Designing an antibody Fv against a Sandaracinus amylolyticus protein

The target is the bacterial spore germination immunoglobulin-like domain-containing protein from Sandaracinus amylolyticus: MRGRTLLIAITCALTAAACGTTPTEMHAEGTQRVPAAKAEIDVEMEGTHRDVDVQVSDLPEPQSLGEDFSRYGVWMIPSGGAPQFVGFLRYQSDIEYGELETRAPLDPVEIVVTAERGEIGTEPSDVVVLRRRID

The starting Fv, with heavy (HC) and light (LC) chains each numbered sequentially: VH: EVKLLESGPGLVAPSESLSITCTISGFSLTDDGVSWIRQPPGKGLEWLGVIWEDGKTYFNSLFKSRLSITRDNSKSQVFLEMDSLQTDDTAMYYCAKVTITKGMDYWGQGTSVTVSS VL: EIVMTQSPKFMSTSIGDRVNITCKATQNTIIRRTWYQQKPGQSPQALIFLVKKRATGVPARFTGSGSGTDFTLTINNVKSEDLADYFCLQALRRLSTFGSGTKLEIK

In silico complex, binder last:
Amino acid sequence: MRGRTLLIAITCALTAAACGTTPTEMHAEGTQRVPAAKAEIDVEMEGTHRDVDVQVSDLPEPQSLGEDFSRYGVWMIPSGGAPQFVGFLRYQSDIEYGELETRAPLDPVEIVVTAERGEIGTEPSDVVVLRRRID
Amino acid sequence: EVKLLESGPGLVAPSESLSITCTISGFSLTDDGVSWIRQPPGKGLEWLGVIWEDGKTYFNSLFKSRLSITRDNSKSQVFLEMDSLQTDDTAMYYCAKVTITKGMDYWGQGTSVTVSS
Amino acid sequence: EIVMTQSPKFMSTSIGDRVNITCKATQNTIIRRTWYQQKPGQSPQALIFLVKKRATGVPARFTGSGSGTDFTLTINNVKSEDLADYFCLQALRRLSTFGSGTKLEIK
Repeated sequence: MRGRTLLIAITCALTAAACGTTPTEMHAEGTQRVPAAKAEIDVEMEGTHRDVDVQVSDLPEPQSLGEDFSRYGVWMIPSGGAPQFVGFLRYQSDIEYGELETRAPLDPVEIVVTAERGEIGTEPSDVVVLRRRID
Repeated sequence: EVKLLESGPGLVAPSESLSITCTISGFSLTDDGVSWIRQPPGKGLEWLGVIWEDGKTYFNSLFKSRLSITRDNSKSQVFLEMDSLQTDDTAMYYCAKVTITKGMDYWGQGTSVTVSS
Repeated sequence: EIVMTQSPKFMSTSIGDRVNITCKATQNTIIRRTWYQQKPGQSPQALIFLVKKRATGVPARFTGSGSGTDFTLTINNVKSEDLADYFCLQALRRLSTFGSGTKLEIK
């Protein structure tokens, strides 16, 4: 066994074992506002947090959902808590796909994707693309 | 124009190691990943592993203990190393550009590796 | 562990026919689905990505669809140049899994 091979394999194995080797794949369908949208949310335990990959396909351009919408925002809402903005989807209009890799706490939260205007406020917009709780 | 070209040894004796170089052009290794795939004669495609734009690597668990994937971004090269080859490792070996959205969208022509005593 | 069950393994068809090739995954990942065509003696070429988006230069007679864990490549109006092996792929950041393949022959 070569030293480089063993080191790389050990690093990947330790990382996979520490992060969980079987990510949980969760799904969500678009709301009536965006019925074609489909989401996959991949969740992996990382000790003190969860790594979350939010993937959304069949996303129309935000402008098609209303004037002045320009981006898709992602929020996490703890049970009984206030929404927390975690980022915008990296949206590609030519293939109608958006993705965000982020972190979530170990406690249950609801993931909410919305169409958003310019600057982000303290509340998500009323144009919800999808929602999914991760426990 | 995106291109990938594999360069390997052709013939390897059993229990020896394999080294294959993938030379890329038309994209940056810091923008997109490179995946390694093999195809035994007359058989299907077997995914071996990937190196992503951030340098992280992941491997098929069936091969994980024998594989290493590294890169040299300045030379636009990705390297596959596999240890302890046996005759059933005989295959065409491919490198491919990979993205999350499109999978392996550009493939090299492949390099044939025969493991024979 | 992800298993990709692809069917049929072999299909013989006539020019002009409609062909369906199906992949079923053991985990429900409904977005990152890609189809490949591999003509004899060639490397695989992408046909469809993200379930239903055609890769550049792919004729419109190739379509993709999916529901839940199942996704399908449809070839409408089969032509002689469609003689190939076809593979589905489920691509995840940490693991990519190919289907076992479908050999399409043209009568």

All structures and effects on binding here are a model's predictions, presumably reasonable but never measured.

1. How should the LC Lys53His variant rank against the starting design? Above it, by prediction. In CDR-L2, the lysine rests against target Ile95 and forms a salt bridge with target Glu96. Histidine keeps the Ile95 contact and adds a hydrogen bond to its backbone. The pose shifts and LC Lys52 takes over the bridge to Glu96, so the new bond seems to come at little cost. This variant becomes the working design.

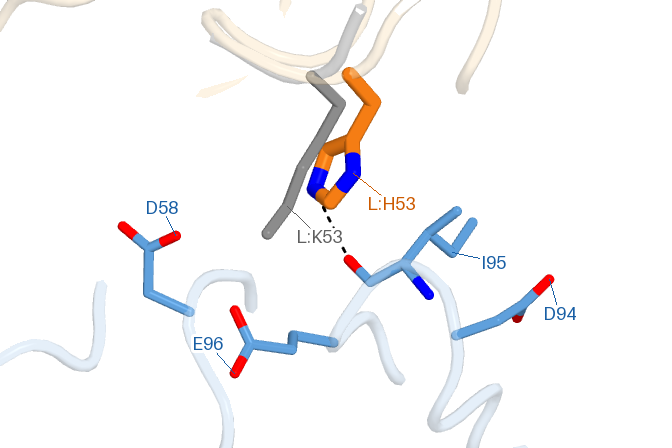
LC Lys53His, with the old side chain in gray, the new one in orange, and target Asp58, Asp94, Ile95 and Glu96 in blue. Dashes in these pictures mark polar contacts in a single prediction; some don't hold up in repeat predictions, and the text doesn't count them.

2. If the working design acquires LC Leu92Val, which way does binding move? Probably nowhere, as the prediction stays flat. This CDR-L3 leucine only grazes target Glu25 and Glu40. Valine sits more snugly against both, but a nonpolar group may gain little from acidic neighbors. Leucine stays.

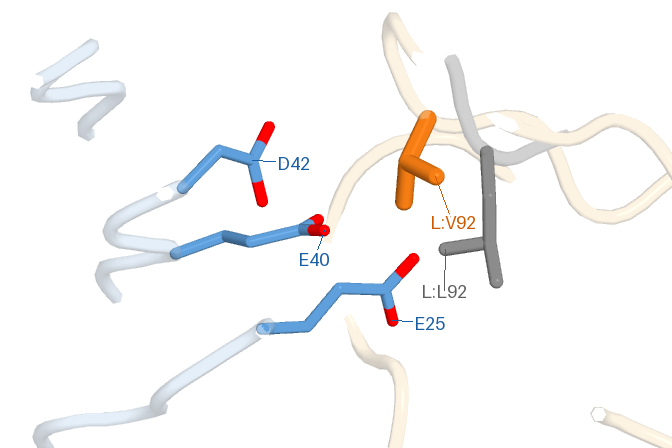
LC Leu92Val beside target Glu25, Glu40 and Asp42.

3. Is HC Thr101Ser worth synthesizing for tighter binding? Probably not, since predicted binding looks unchanged. Either side chain in CDR-H3 lies against target Tyr97, suggesting that threonine's methyl group adds little. New contacts appear elsewhere, including a salt bridge from HC Lys56 to target Asp51, but bring no net benefit. Threonine is retained.

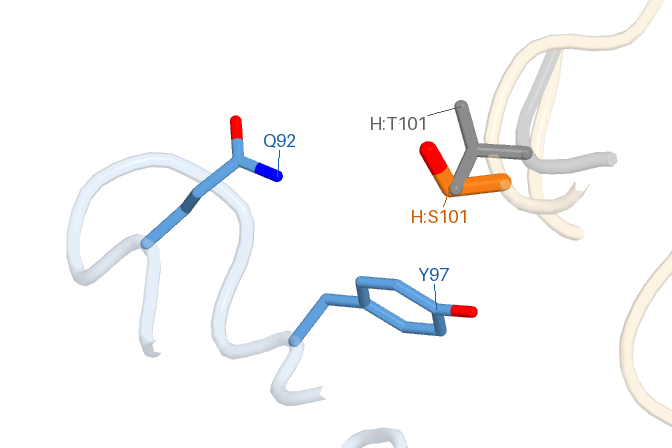
HC Thr101Ser with target Gln92 and Tyr97.

4. Weaker or stronger: the binder with LC Leu50Phe? Much weaker, by prediction. The CDR-L2 leucine nestles against target Ile95 and Tyr97, while the variant cannot be placed reliably on the target. A rigid ring may be too bulky for this hydrophobic patch, though there are no new contacts to confirm it. The mutation is dropped.

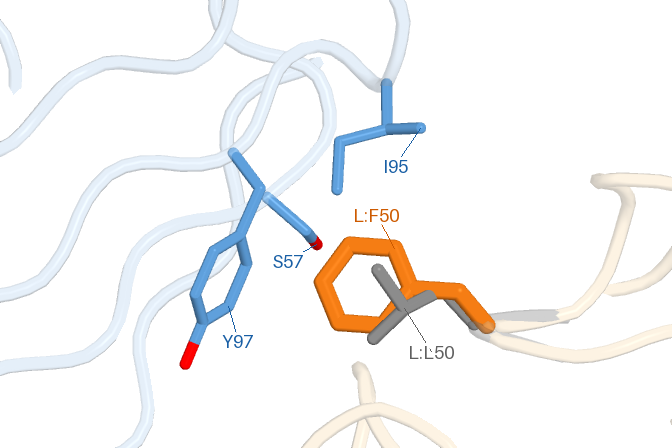
LC Leu50Phe laid onto the earlier pose, with target Ser57, Ile95 and Tyr97.

5. Where does LC Ile30Tyr with LC Ile31Asn rank against the working design? Far below it in predicted binding. In CDR-L1, Ile30 meets target His27 and Lys38, and Ile31 covers target Lys38, Ala39, Glu40 and Ser57. The variant has no dependable pose. Losing this nonpolar packing is a plausible cause, but neither mutation can be blamed alone. Both isoleucines stay.

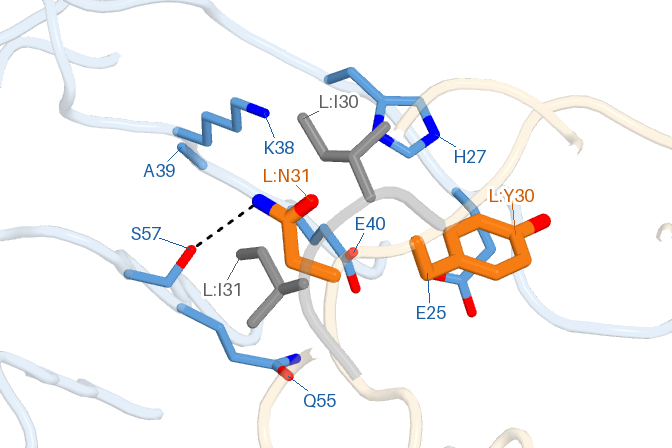
LC Ile30Tyr and Ile31Asn near target His27, Lys38, Ala39, Glu40 and Ser57.

6. Suppose the working design takes on LC Thr29Arg and LC Leu92Ser: where does binding go? Upward, the model predicts. LC Thr29 has a backbone hydrogen bond to target His27, whereas arginine leans on that histidine and forms a salt bridge with target Glu29. Serine, like the leucine before it, only brushes target Glu25 and Glu40. The new charge pair could help, but this round does not separate the two mutations. Both are carried forward.

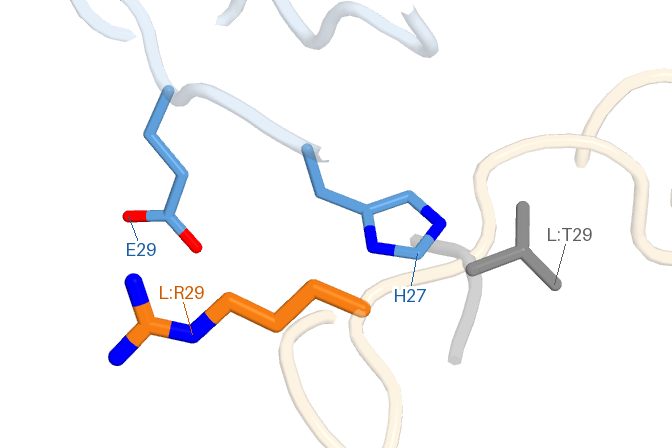
LC Thr29Arg with target His27 and Glu29, the old binder laid onto the new pose.

7. Is LC Ile31Tyr worth making if the goal is a tighter binder? No, it is predicted to bind far worse. Tyrosine keeps isoleucine's contacts with target Lys38, Ala39, Glu40 and Ser57, and even adds a hydrogen bond to the Ala39 backbone. However, it loses target Gln55 and the pose shifts. Accommodating the large ring may cost more than one hydrogen bond repays, so isoleucine remains.

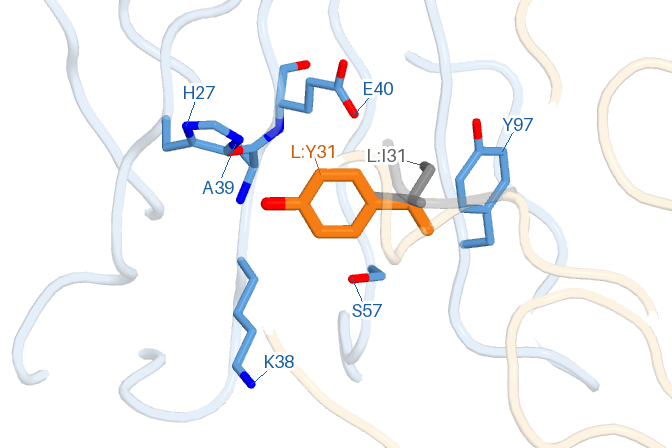
LC Ile31Tyr with target Lys38, Ala39, Glu40 and Ser57, the old binder laid onto the new pose.

8. Is the binder weaker or stronger with LC Ile31Tyr and LC Leu50Tyr together? Far weaker, as modelled. The original side chains touch target Lys38, Ala39, Glu40, Gln55, Ser57 and Tyr97, and no trustworthy pose emerges with the two tyrosines. Along with rounds 4 and 7, this suggests that aromatic bulk suits neither position. Neither mutation is kept.

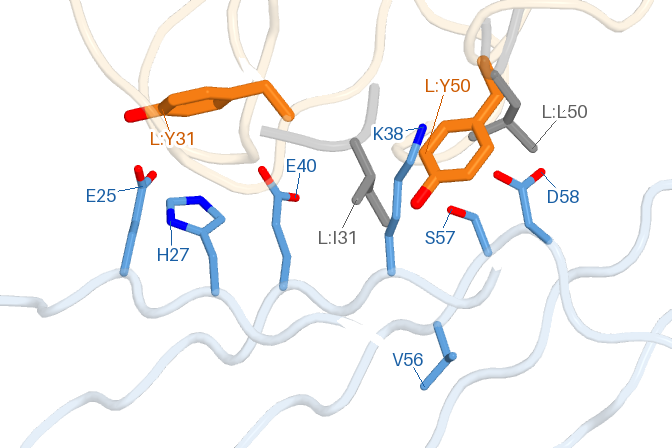
LC Ile31Tyr and Leu50Tyr laid onto the earlier pose, near target Lys38, Glu40, Ser57 and Asp58.

9. How does LC Arg93Leu compare with the working design? It falls below it in predicted binding. Both side chains at this CDR-L3 position hardly reach target Asp42, so direct contacts do not explain the loss. A positive charge may help at longer range on such an acidic surface. Arginine stays.

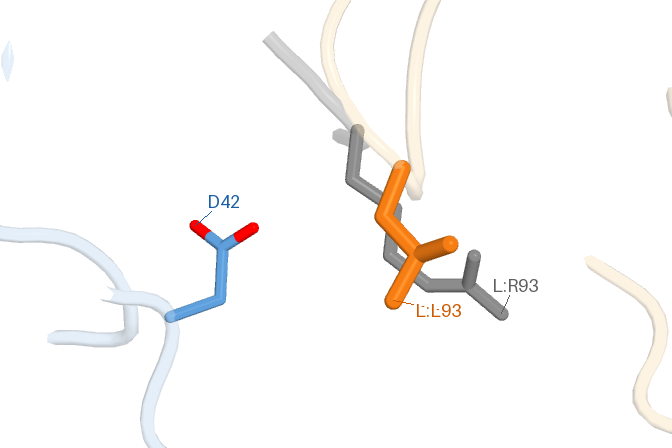
LC Arg93Leu beside target Asp42.

10. Which direction would binding take with LC Arg32Leu? Sharply downward, by prediction. This CDR-L1 arginine forms a salt bridge with target Glu40, which leucine cannot do, and the variant's placement becomes uncertain. The charge probably helps anchor the loop. The working design is unchanged.

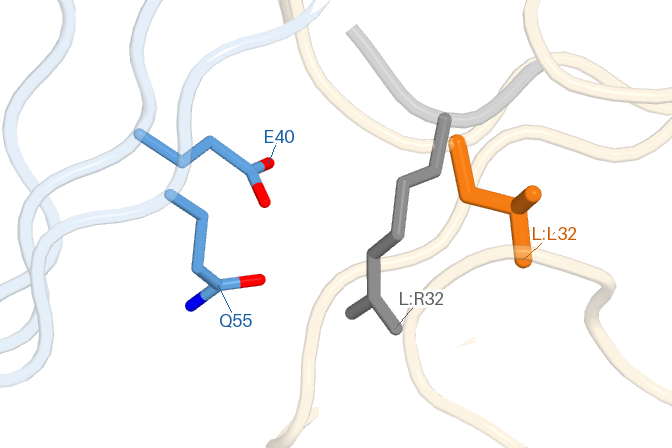
LC Arg32Leu laid onto the earlier pose, with target Glu40 and Gln55.

11. Does HC Thr101Gly merit synthesis for tighter binding? Yes, the predicted gain is large. Threonine presses against target Ile95 and Tyr97, while glycine only skims these and target Glu99. The pose shifts: HC Ile100 gains target Arg90 and Gln92, and HC Glu53 forms a salt bridge with Arg90. Meanwhile LC Ile31 loses target Glu40, and LC Lys52 loses target Glu96. Removing the side chain may give CDR-H3 the room or flexibility to seat its neighbors better. Glycine joins the working design.

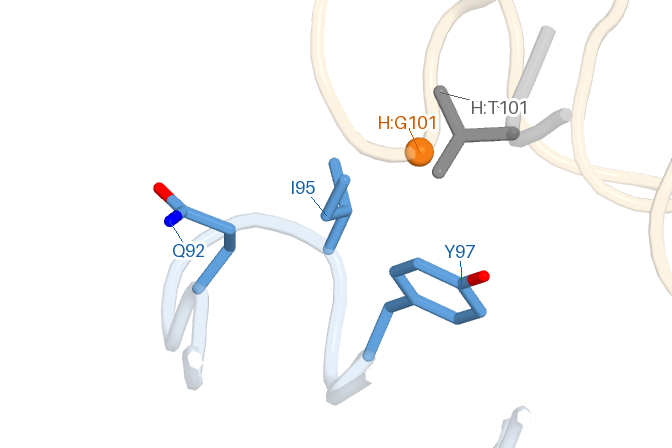
HC Thr101Gly with target Gln92, Ile95 and Tyr97.

12. Weaker or stronger: the binder with LC Arg32Glu? Much weaker in the model. In the current pose, arginine forms salt bridges with target Asp53 and Glu99, lies along target Gln55 and hydrogen-bonds to target Tyr97. Glutamate gives up all of this and puts a negative charge near Glu99, probably repelling it. The pose shifts, and LC Asn28 and Arg29 lose contacts too. The mutation is dropped.

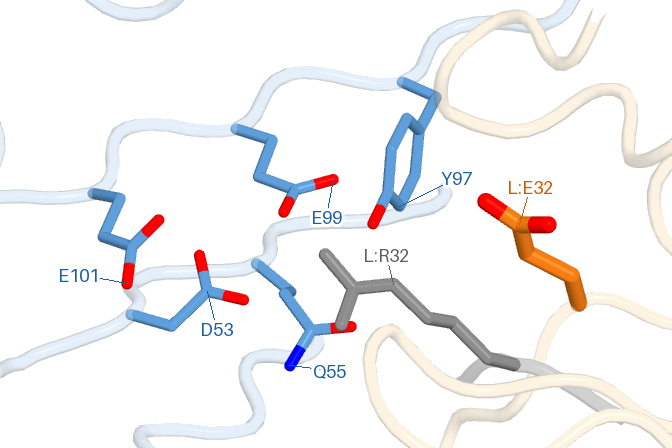
LC Arg32Glu among target Asp53, Gln55, Tyr97, Glu99 and Glu101.

13. How should HC Ile100Asn rank against the working design? Below it, by prediction. The CDR-H3 isoleucine spans target Arg90, Gln92, Tyr97 and Glu99. Asparagine makes a backbone hydrogen bond to Gln92 and another hydrogen bond to Glu99, but packs only against the latter. The salt bridges from HC Glu53 to target Arg90 and from LC Arg32 to target Asp53 also disappear. Broad packing seems worth more here than added polar bonds, and isoleucine is retained.

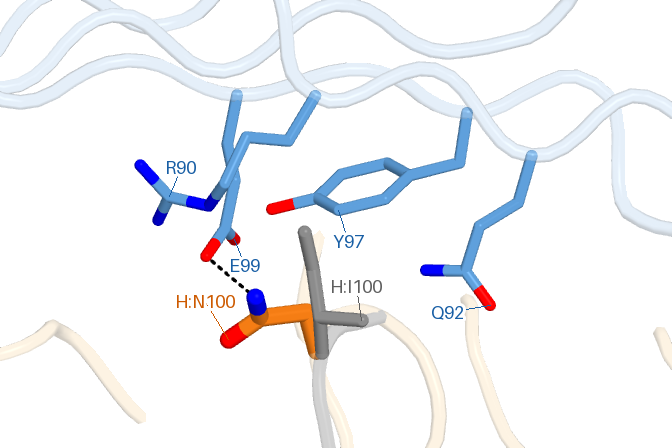
HC Ile100Asn with target Arg90, Gln92, Tyr97 and Glu99.

14. If HC Ile100Lys and LC Ile31Gln arrive together, which way does binding move? Steeply downward, the model predicts. Lysine gains a salt bridge with target Glu101 and a backbone hydrogen bond to target Gln92, but leaves target Arg90 and Tyr97. Glutamine keeps only target Ser57, losing Lys38, Gln55 and Tyr97. Thinner packing at both sites may explain the drop, though each one's share is unknown. Neither is adopted.

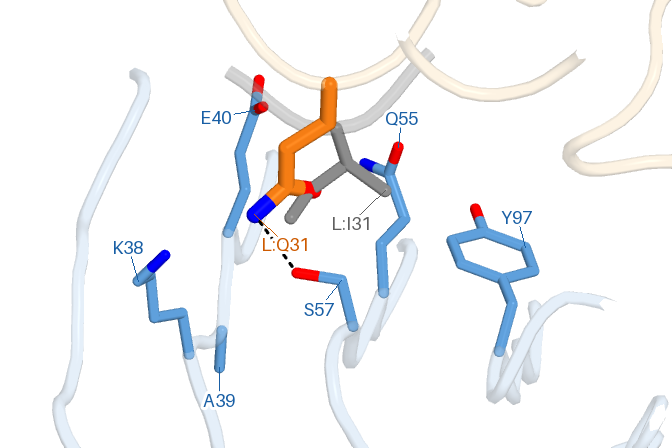
LC Ile31Gln near target Lys38, Gln55, Ser57 and Tyr97.

15. Is HC Gly101Ala with LC Ile30Val worth synthesizing? No, it is expected to bind far worse. Alanine presses on target Tyr97, which glycine only skims. Valine scarcely reaches target His27 and lacks isoleucine's backbone hydrogen bond to target Glu40. The pose shifts, and although HC Lys56 gains salt bridges, the HC contacts with target Arg90 and Gln92 from round 11 are lost. Either small change in size could be responsible, and both are set aside.

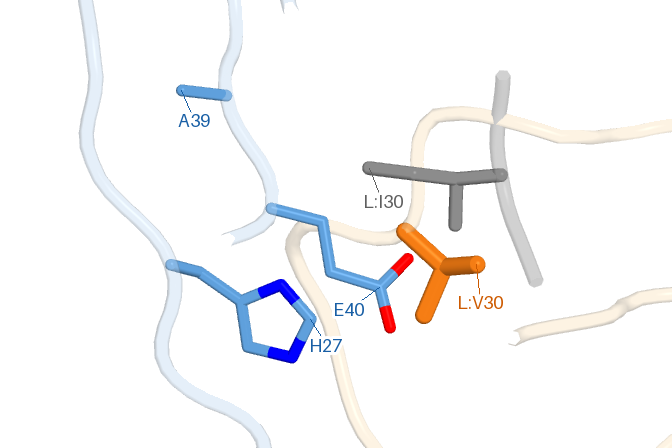
LC Ile30Val beside target His27, Ala39 and Glu40.

16. Weaker or stronger: the binder with LC Arg93Lys? Neither, by prediction. Arginine now rests on target Glu101 and forms a salt bridge with it. Lysine does the same, although it sits near the positive target Arg90. Taken with round 9, this suggests that charge matters more than which basic residue supplies it. Arginine stays.

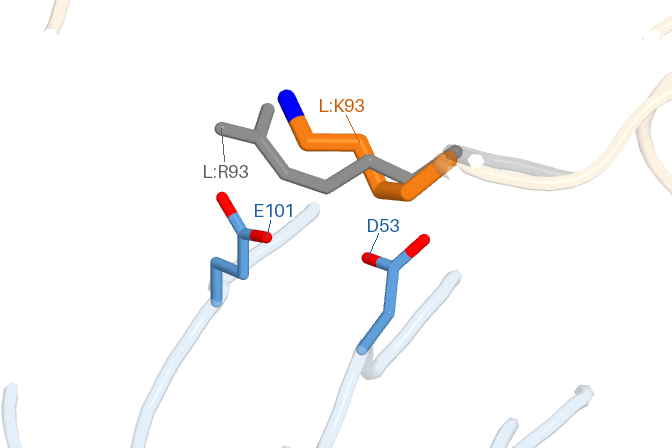
LC Arg93Lys with target Asp53 and Glu101.

The best design comes from round 11 and is predicted to bind far better than the start. It carries LC Thr29Arg, LC Lys53His, LC Leu92Ser and HC Thr101Gly: VH: EVKLLESGPGLVAPSESLSITCTISGFSLTDDGVSWIRQPPGKGLEWLGVIWEDGKTYFNSLFKSRLSITRDNSKSQVFLEMDSLQTDDTAMYYCAKVTIGKGMDYWGQGTSVTVSS VL: EIVMTQSPKFMSTSIGDRVNITCKATQNRIIRRTWYQQKPGQSPQALIFLVKHRATGVPARFTGSGSGTDFTLTINNVKSEDLADYFCLQASRRLSTFGSGTKLEIK

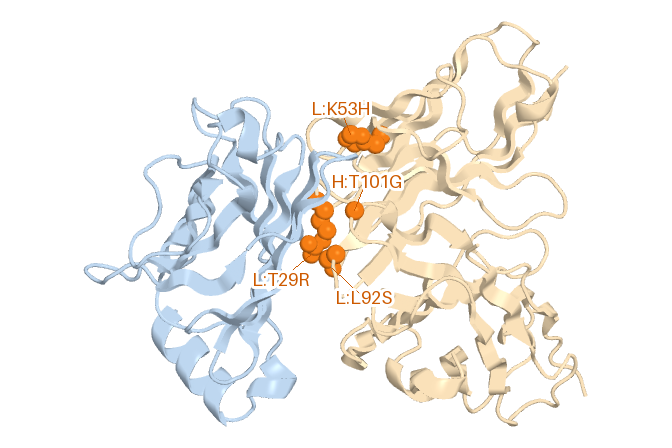
The final complex, with the target in pale blue, the binder in pale orange and side chains that differ from the start as orange spheres.

The predictions favor positive side chains facing this target's acidic strands. LC Arg32 pairs with target Asp53 and Glu99, and either arginine or lysine at LC 93 pairs with target Glu101. LC Arg29, introduced only alongside LC Ser92, ends up at target Glu40 and Asp42. LC Arg94, never varied, meets target Glu44, Glu46 and Asp51.

Around target Ile95 and Tyr97, they favor branched aliphatic residues: LC Ile31, LC Leu50 and HC Ile100. Histidine suits LC 53, and glycine at HC 101 appears to let HC Ile100 and Glu53 reach target Arg90. LC Ile30 covers target His27, though it is never tested alone.

The predictions argue against aromatic rings at LC 31 or 50, against removing the positive charge at LC 32 or 93, and against trading the broad packing of HC Ile100 for hydrogen bonds.